# Editing a nanobody against a viral peptidase

The target is a peptidase from a viral metagenome, possibly a single domain of it: MKTKKQILNKKVTEAFVKKNTWFSGTTRMNLGWGNGYVVIPKGHKLHGKSYDEIHNLIPSLRVNGGLTFSKDANNLDWDELPENSKDGWVVGFDTVRYGDTFERWSKENVIAEAEKLKKQLEKYV

The starting nanobody, numbered sequentially along its chain: QVQLVESGGGLVQVGGSLRLSCVVSGSSDRLLLMGWYRQAPGKRREMVADIFRDGGAFYAGSVKGRFTISRDNAKKTSYLQMNNVKPEDTGVYYCRLPSHGDYWGQGTQVTVSS

The two are predicted to dock like this:
């Protein structure tokens, strides 16, 4: 029984969302409200992995369109980043796929999808 | 650093054609939506065309049927083919990458002369 491997830092898996900026333009396309993300802390096995590597490590991972973002949190200048994101690794999905809509991907639904992503990553031990 | 570099602008006669290119460098993300915007003197910047990663495209009404946006995902490049240009197409044309970040190019001047 390996209890230390089950104790992952909860700060690791903090989900957040970022609004898509094109909704503030003069021509509105019917796409999702925004994109969703999870911060993975330093020391986690997924820290530093590309989105393709993560899909290879977790073949069952499901999120809208797959992961399309994977970057060092220290390289991001985003107001939406959680306060405890320093040295973390951020992974994310988008709602800018052909067929995505604002109705399907409202702010509330993007948040829910990001939370589902967080829970899937937390199960990887 | 993500950089967007436009090229292909210049002087074109009314009814003529011009092809703009935008090369994206410095990004490790998959490119999502790629777009072209323009700004005429004294006017607000407006959307001209957007193209999804899979090739679906949307156009402003004023250019539909005359302009064609395309992209080469391997080269991280978008193209704007401008046909049958009109004086009102004059302006600075900007490449935009509205992805996980929102990035703009420096712009390229297009001038339509009679």
């Amino acid at each position: 029984m390996k209890t230390k491997k089950q104790i992952l830092n909860k700060k690791v898996t903090e989900a957040f969302v970022k609004k898509n900026t094109w909704f503030s333009g003069t021509t509105r396309m019917n796409l999702g409200w925004g994109n969703g993300y999870v911060v993975i802390p330093k020391g986690h096995k997924l820290h530093g992995k590309s989105y393709d590597e993560i899909h290879n490590l977790i073949p069952s991972l499901r999120v809208n369109g797959g992961l399309t973002f994977s970057k060092d949190a220290n390289n991001l200048d985003w107001d939406e980043l959680p306060e405890n994101s320093k040295d973390g690794w951020v992974v994310g999905f988008d709602t800018v796929r052909y067929g995505d809509t604002f109705e399907r991907w409202s702010k509330e639904n993007v948040i829910a999808e990001a939370e589902k992503l967080k829970k899937q990553l937390e199960k990887y031990v | 650093q993500v950089q967007l570099v436009e090229s292909g602008g210049g002087l074109v006669q009314v009814g003529g054609s011009l092809r703009l290119s935008c090369v994206v460098s410095g990004s490790s993300d998959r490119l999502l939506l790629m777009g072209w915007y323009r700004q005429a003197p004294g006017k607000r910047r407006e959307m001209v065309a957007d193209i999804f990663r899979d090739g679906g495209a949307f156009y402003a009404g004023s250019v539909k049927g005359r302009f064609t946006i395309s992209r080469d995902n391997a080269k991280k490049t978008s193209y704007l083919q401008m046909n049958n240009v009109k004086p009102e197409d004059t302006g600075v044309y900007y490449c935009r990458l509205p992805s996980h970040g929102d990035y703009w190019g420096q712009g390229t001047q297009v001038t339509v002369s009679s």

All structures and effects on binding here are computed, reflecting a structure prediction model's judgment of the interface rather than any measurement.

## CDR1 and the neighboring CDR2

The first variant made the edit D29→N in CDR1, where the aspartate lay against target F69 and formed a salt bridge with target K71. It scored level with the starting design, which remained the working design. N29 rested on target Y51 and F69 and hydrogen-bonded to the backbone of S70. Either these contacts replaced the salt bridge, or the bridge had been worth little.

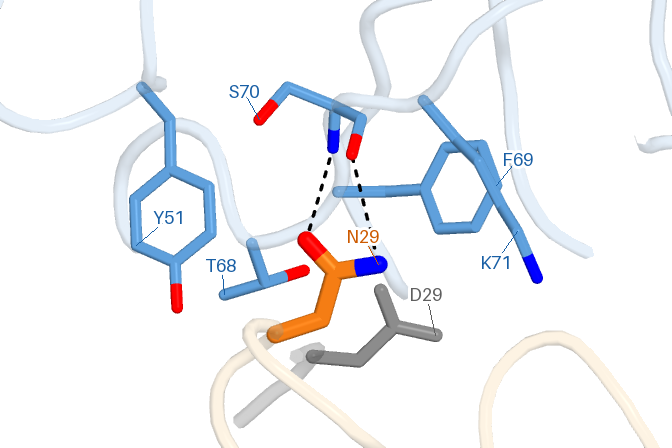
D29→N beside target Y51, F69, S70 and K71, with the old side chain in gray, the new one in orange and target residues in blue. In every panel, a dashed line is a polar contact in that particular model; the description keeps to bonds found in a majority of the models.

Next came three CDR1 edits: S28→G, L32→W and L33→D. The serine had hydrogen-bonded to target K71, L32 had touched target D94 and V96, and L33 had touched target M29 and V96. The variant scored far below the working design, and the model could not place it reliably. A charge on a nonpolar patch or an oversized ring could be responsible, but the effects cannot be separated.

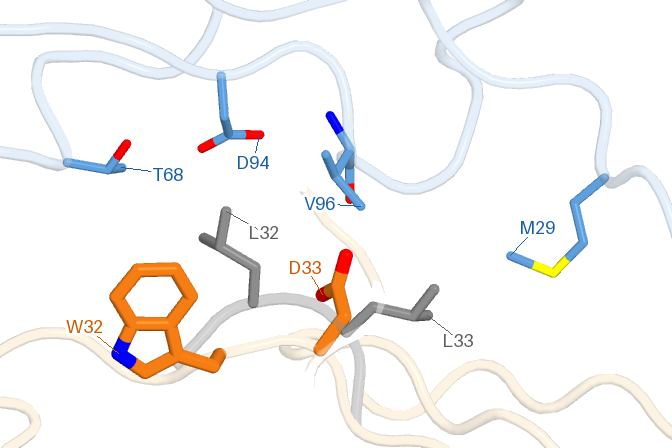
L32→W and L33→D, laid onto the earlier design's pose, with target M29, T68, D94 and V96.

In CDR2, F52→W enlarged a ring that contacted target M29, L31, V96, R97 and Y98. This scored below the working design. The pose shifted, the tryptophan lost target V96 and R97, and binder R30 and D50 lost contacts too. The site probably fits a phenyl ring closely enough that an indole displaces the nanobody.

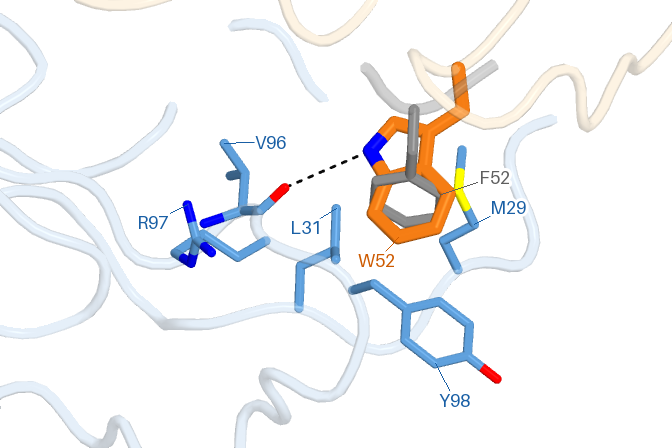
F52→W among target M29, L31, V96, R97 and Y98.

R30→N replaced a CDR1 arginine that leaned on target Y51, made a backbone hydrogen bond to it and paired with target D52. The score was essentially unchanged. Asparagine gave up the salt bridge but kept the backbone bond, added another hydrogen bond to Y51 and touched target T68. The hold on Y51 may matter more than the charge.

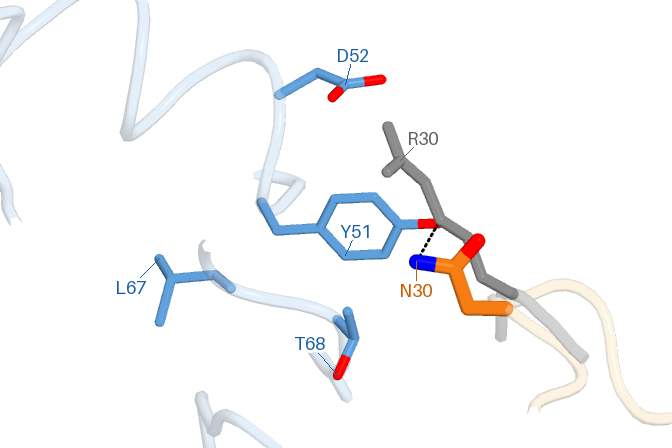
R30→N near target Y51, D52 and T68.

## CDR3 and the contacts around target M29

One variant combined L32→H with the CDR3 edits P98→Y and H100→N. L32 had touched target D94 and V96, and P98 target W22. H100 had nestled among target N35, Y37, F69, F93 and D94, hydrogen-bonding to Y37 and T68. Together the edits scored below the working design. Binder H32 gained hydrogen bonds to target T68 and D94, and binder Y98 one to target N20. N100 bonded to target N35 and Y37 but lost F93, D94 and T68. A less well filled histidine site is a plausible cause, though untested alone.

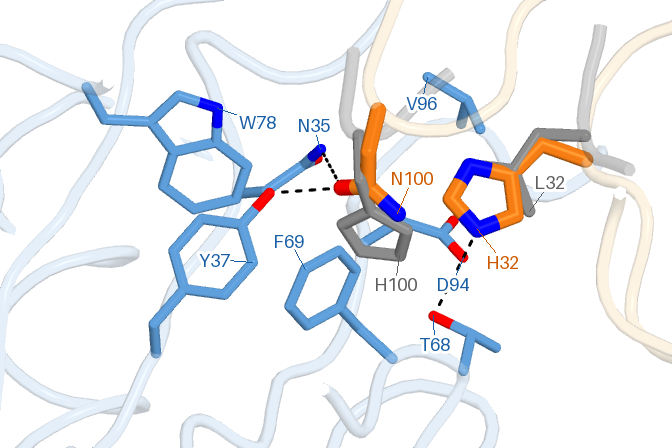
H100→N and L32→H with target N35, Y37, T68, F69, D94 and V96.

R96→P, at the base of CDR3, removed a hydrogen bond to target T21. The score fell far below that of the working design, and no dependable binding geometry emerged. Proline restricts the backbone and lacks an amide hydrogen, so it may have disturbed the strand leading into CDR3 as well as removing a contact.

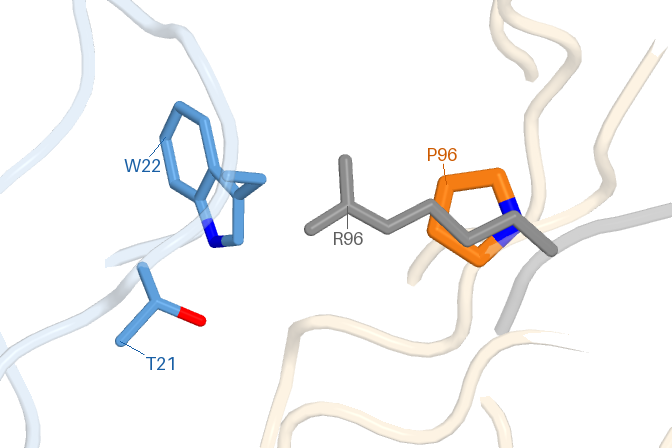
R96→P beside target T21 and W22.

D29→V, L33→A and F52→N were then tried together. D29 had engaged target F69 and K71, L33 target M29 and V96, and F52 the target patch of M29, L31 and V96 to Y98. This combination scored below the working design. Neither V29 nor N52 held a steady contact, and A33 only grazed target V96. New CDR3 contacts evidently did not compensate for what was probably a loss of nonpolar surface.

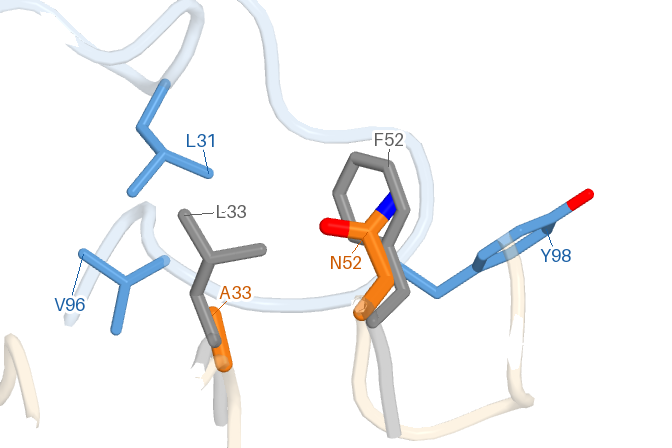
F52→N and L33→A, with the old binder laid onto the new pose, near target L31, V96 and Y98.

Another variant carried D29→L, L33→R and D50→P. It replaced the partner of target F69 and K71, the leucine on target M29 and V96, and a CDR2 aspartate that also touched M29. It scored far below the working design, with its placement on the target left uncertain. Arginine on a nonpolar patch and proline in a strand are both suspects, although neither was isolated.

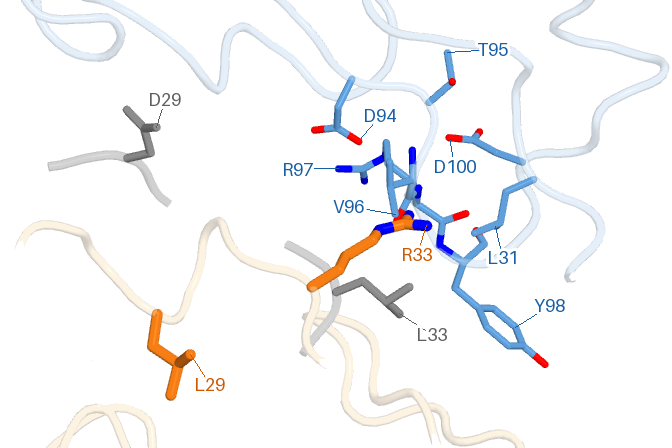
L33→R and D29→L, laid onto the earlier design's pose, with target L31, D94, V96, R97 and Y98.

P98→L exchanged the CDR3 proline that rested on target W22. The variant scored above the working design and took its place. Leucine kept W22 and also reached target V96. Binder D50 picked up W22, while binder R30 gained target T68 and lost its backbone bond to Y51. A longer side chain spanning W22 and V96 likely helped, as might a freer backbone.

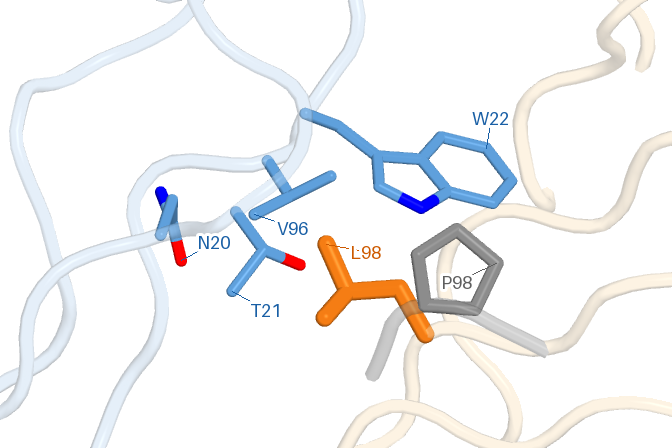
P98→L with target N20, T21, W22 and V96.

On this new background came M34→F, F52→N and R96→K. M34 in CDR1 had only brushed target W22, F52 had covered the patch from target M29 to Y98, and R96 now lay against W22. The result scored below the working design. K96 kept W22, but F34 found no steady partner and N52 skimmed its patch. Binder L33 and D50 lost contacts, while binder R53 gained a salt bridge to target D94 but sat near the like-charged R97. Losing the ring at 52 again seems a likely contributor.

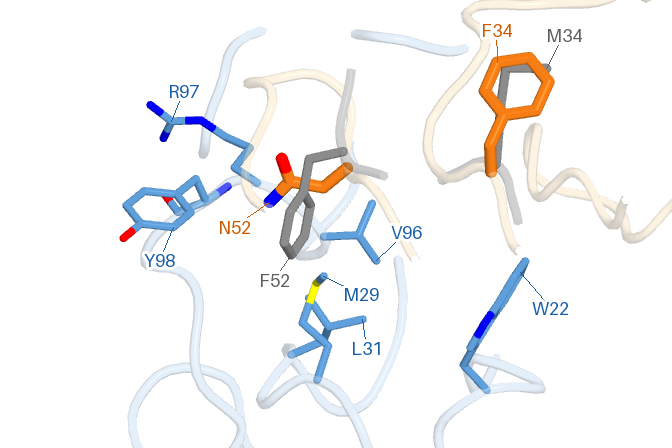
F52→N and M34→F with target W22, M29, L31, V96, R97 and Y98.

## CDR1 along target T68, D94 and W22

L32→K put a positive charge where leucine touched target D94. It scored below the working design. The lysine did form a salt bridge with D94, and contact with target T68 passed from binder R30 to H100. The bridge may not have repaid the cost of stripping water from two charged groups.

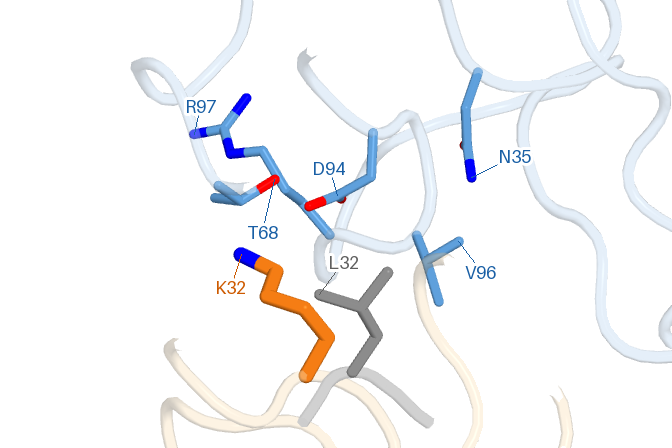
L32→K near target T68, D94, V96 and R97.

G35→L added a side chain at the end of CDR1, where glycine scarcely reached target W22. The score stayed about even, and the edit was not kept. Leucine contacted target M29, but binder L33 lost both M29 and W22, suggesting that one leucine had simply taken over from another.

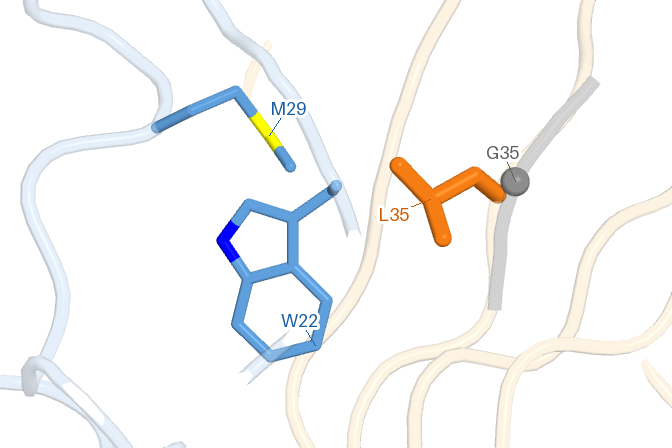
G35→L beside target W22 and M29.

D29→A trimmed the aspartate, which in the working design touched target Y51 and still paired with target K71. This variant scored above the working design and was carried forward. Alanine settled against target F69. Binder R30 regained its backbone bond to target Y51 and its salt bridge to D52, and binder L32 reached target T68. A small neutral residue may have let the loop seat better, and the K71 bridge again appeared dispensable.

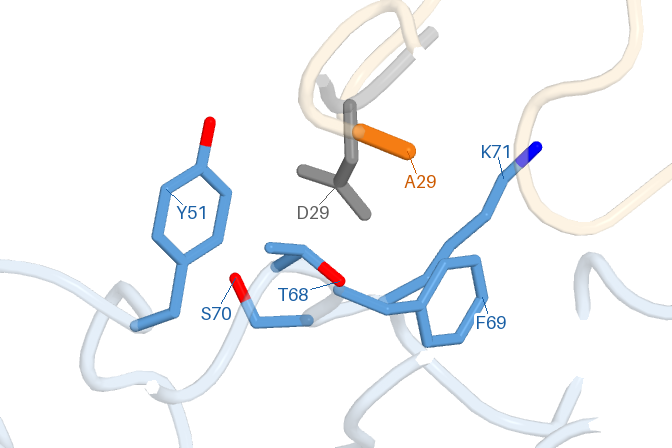
D29→A with target Y51, T68, F69, S70 and K71.

L32→S shortened the leucine, now in contact with target T68, D94 and V96. There was no appreciable change in score, so leucine stayed. Serine hydrogen-bonded to D94, and binder S28 made a backbone bond with target S70, while binder A29, L33 and D50 each lost contact area. The gains and losses seem to have balanced: this position tolerated a small polar group better than lysine.

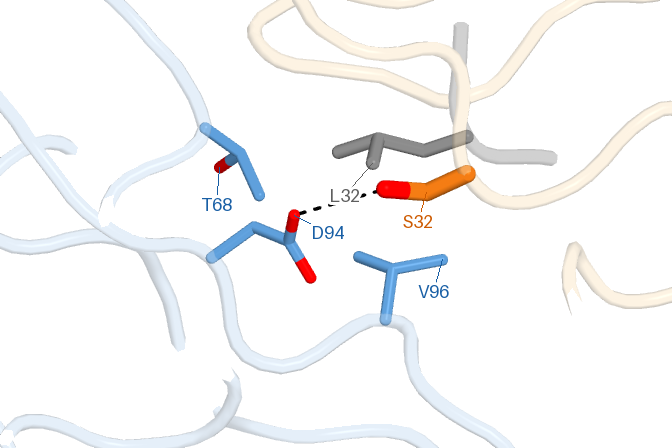
L32→S near target T68, D94 and V96.

## CDR3 and CDR2 around target W22 and Y98

D102→E lengthened a CDR3 aspartate that hydrogen-bonded to target T21. It scored on a par with the working design and was set aside. Glutamate traded that bond for contact with target W22, which binder L33, D50 and R96 all lost. Contact with the tryptophan was apparently redistributed rather than improved.

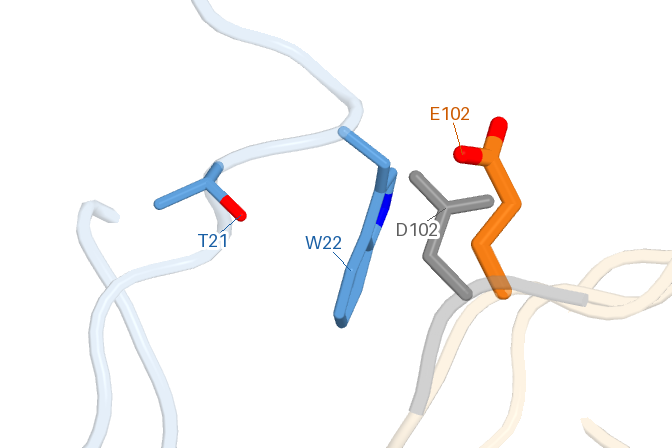
D102→E beside target T21 and W22.

L97→W enlarged a CDR3 residue that made only glancing contact with target W22. The variant came in below the working design. Tryptophan touched W22 just as lightly and nothing else changed, so the contacts do not explain the drop.

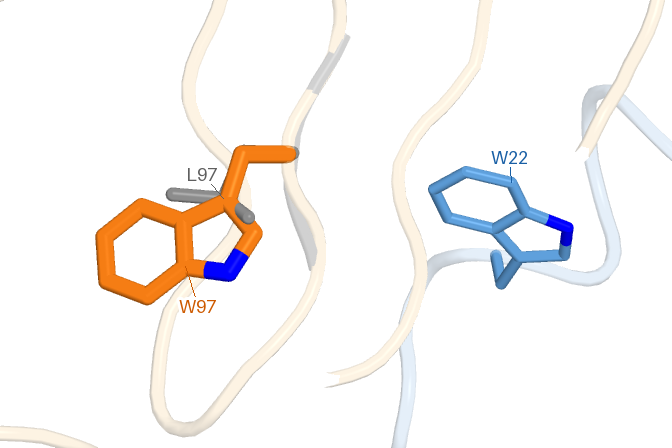
L97→W near target W22.

The next variant joined D50→S and G56→T in CDR2 with L98→Q in CDR3. D50 had touched target W22 and M29, G56 had hardly reached target Y98, and L98 had spanned target W22 and V96. It scored above the working design, and all three edits were adopted. S50 kept M29, T56 made firm contact with target Y98, and Q98 retained both of leucine's partners. Removing a charge beside M29 and adding surface against Y98 could each have helped, but no edit can be credited alone. Position 98 evidently did not have to be strictly nonpolar.

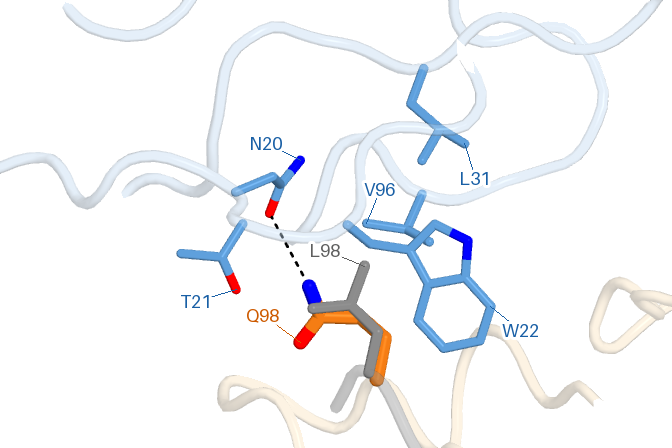
L98→Q with target N20, T21, W22, L31 and V96.

## The edge near target S70 and the base of CDR3

A29→N replaced the alanine resting on target F69. Its score matched the working design's closely, and alanine was retained. Asparagine kept F69 and again bonded to the backbone of target S70, while binder R30 lost its side-on contact with target Y51, perhaps cancelling the gain. Asparagine had now tied with both aspartate and alanine on different backgrounds, so the preference here should not be overstated.

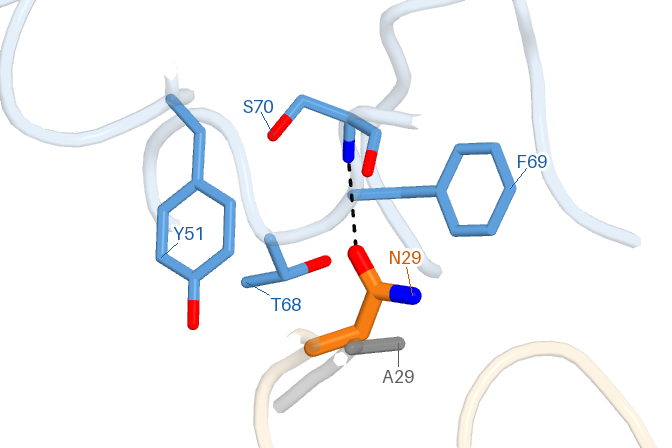
A29→N with target Y51, T68, F69 and S70.

S28→E, R96→S and L97→M were made together. S28 had been in faint contact with target Y51, S70 and K71, R96 had lain on target W22, and L97 had brushed it. The variant scored below the working design. E28 formed no salt bridge with K71, and neither S96 nor M97 held the target steadily. Binder D102 gained W22, but binder S50 lost target M29. Shortening R96 may have loosened this region, though the other edits could share the blame.

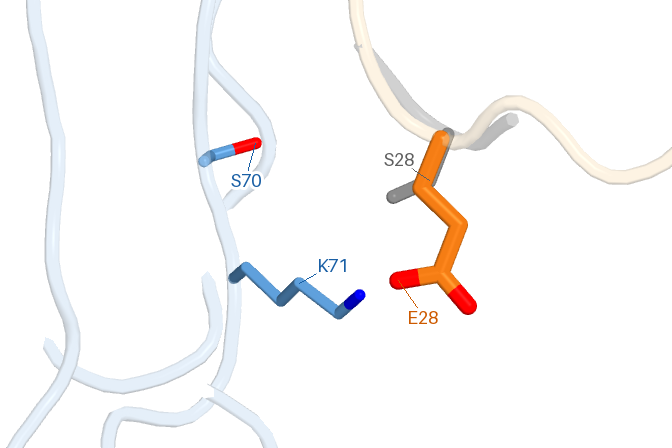
S28→E beside target S70 and K71.

## The complete interface

The best design overall carried D29→A, D50→S, G56→T and P98→Q, the last by way of leucine. It scored far above the starting design, and its interface was predicted with confidence.

Its sequence: QVQLVESGGGLVQVGGSLRLSCVVSGSSARLLLMGWYRQAPGKRREMVASIFRDGTAFYAGSVKGRFTISRDNAKKTSYLQMNNVKPEDTGVYYCRLQSHGDYWGQGTQVTVSS

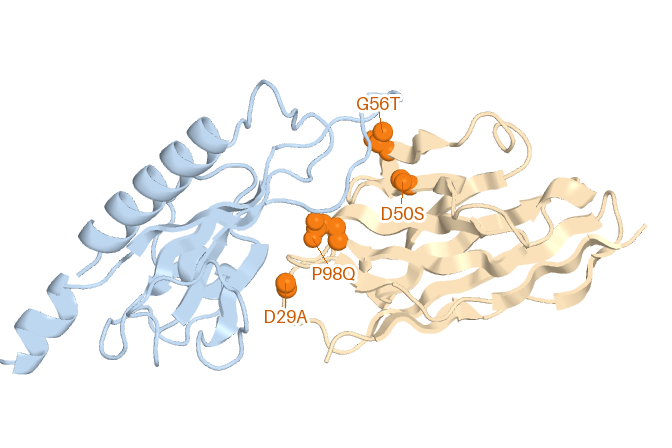
The final complex, with the target in pale blue, the binder in pale orange and side chains that differ from the start as orange spheres.

The predictions favor close, uncharged coverage of target W22, M29, L31, V96 and Y98. Binder position 52 suited phenylalanine better than tryptophan, with leucine at 33 and phenylalanine at 58 alongside. Position 98 did well with leucine or glutamine, both long enough to span target W22 and V96. Serine at 50 and threonine at 56 were favored as part of a set.

Binder H100 sat among target N35, Y37, F69 and F93 and bonded to Y37 and T68; it looks worth keeping, although it was never edited alone. So does binder R96 against target W22. In CDR1, the models favor a small neutral residue at 29 against target F69, and accept arginine or asparagine at 30 against target Y51 and leucine or serine at 32 beside target D94.

The predictions argue against proline at binder position 96, tryptophan at 52 or 97 and lysine at 32. Less certainly, since these came only in combinations, they argue against a charge at 33 and asparagine at 52. Salt bridges to target K71, D52 or D94 brought little predicted benefit, and fit appeared to count for more than charge pairing.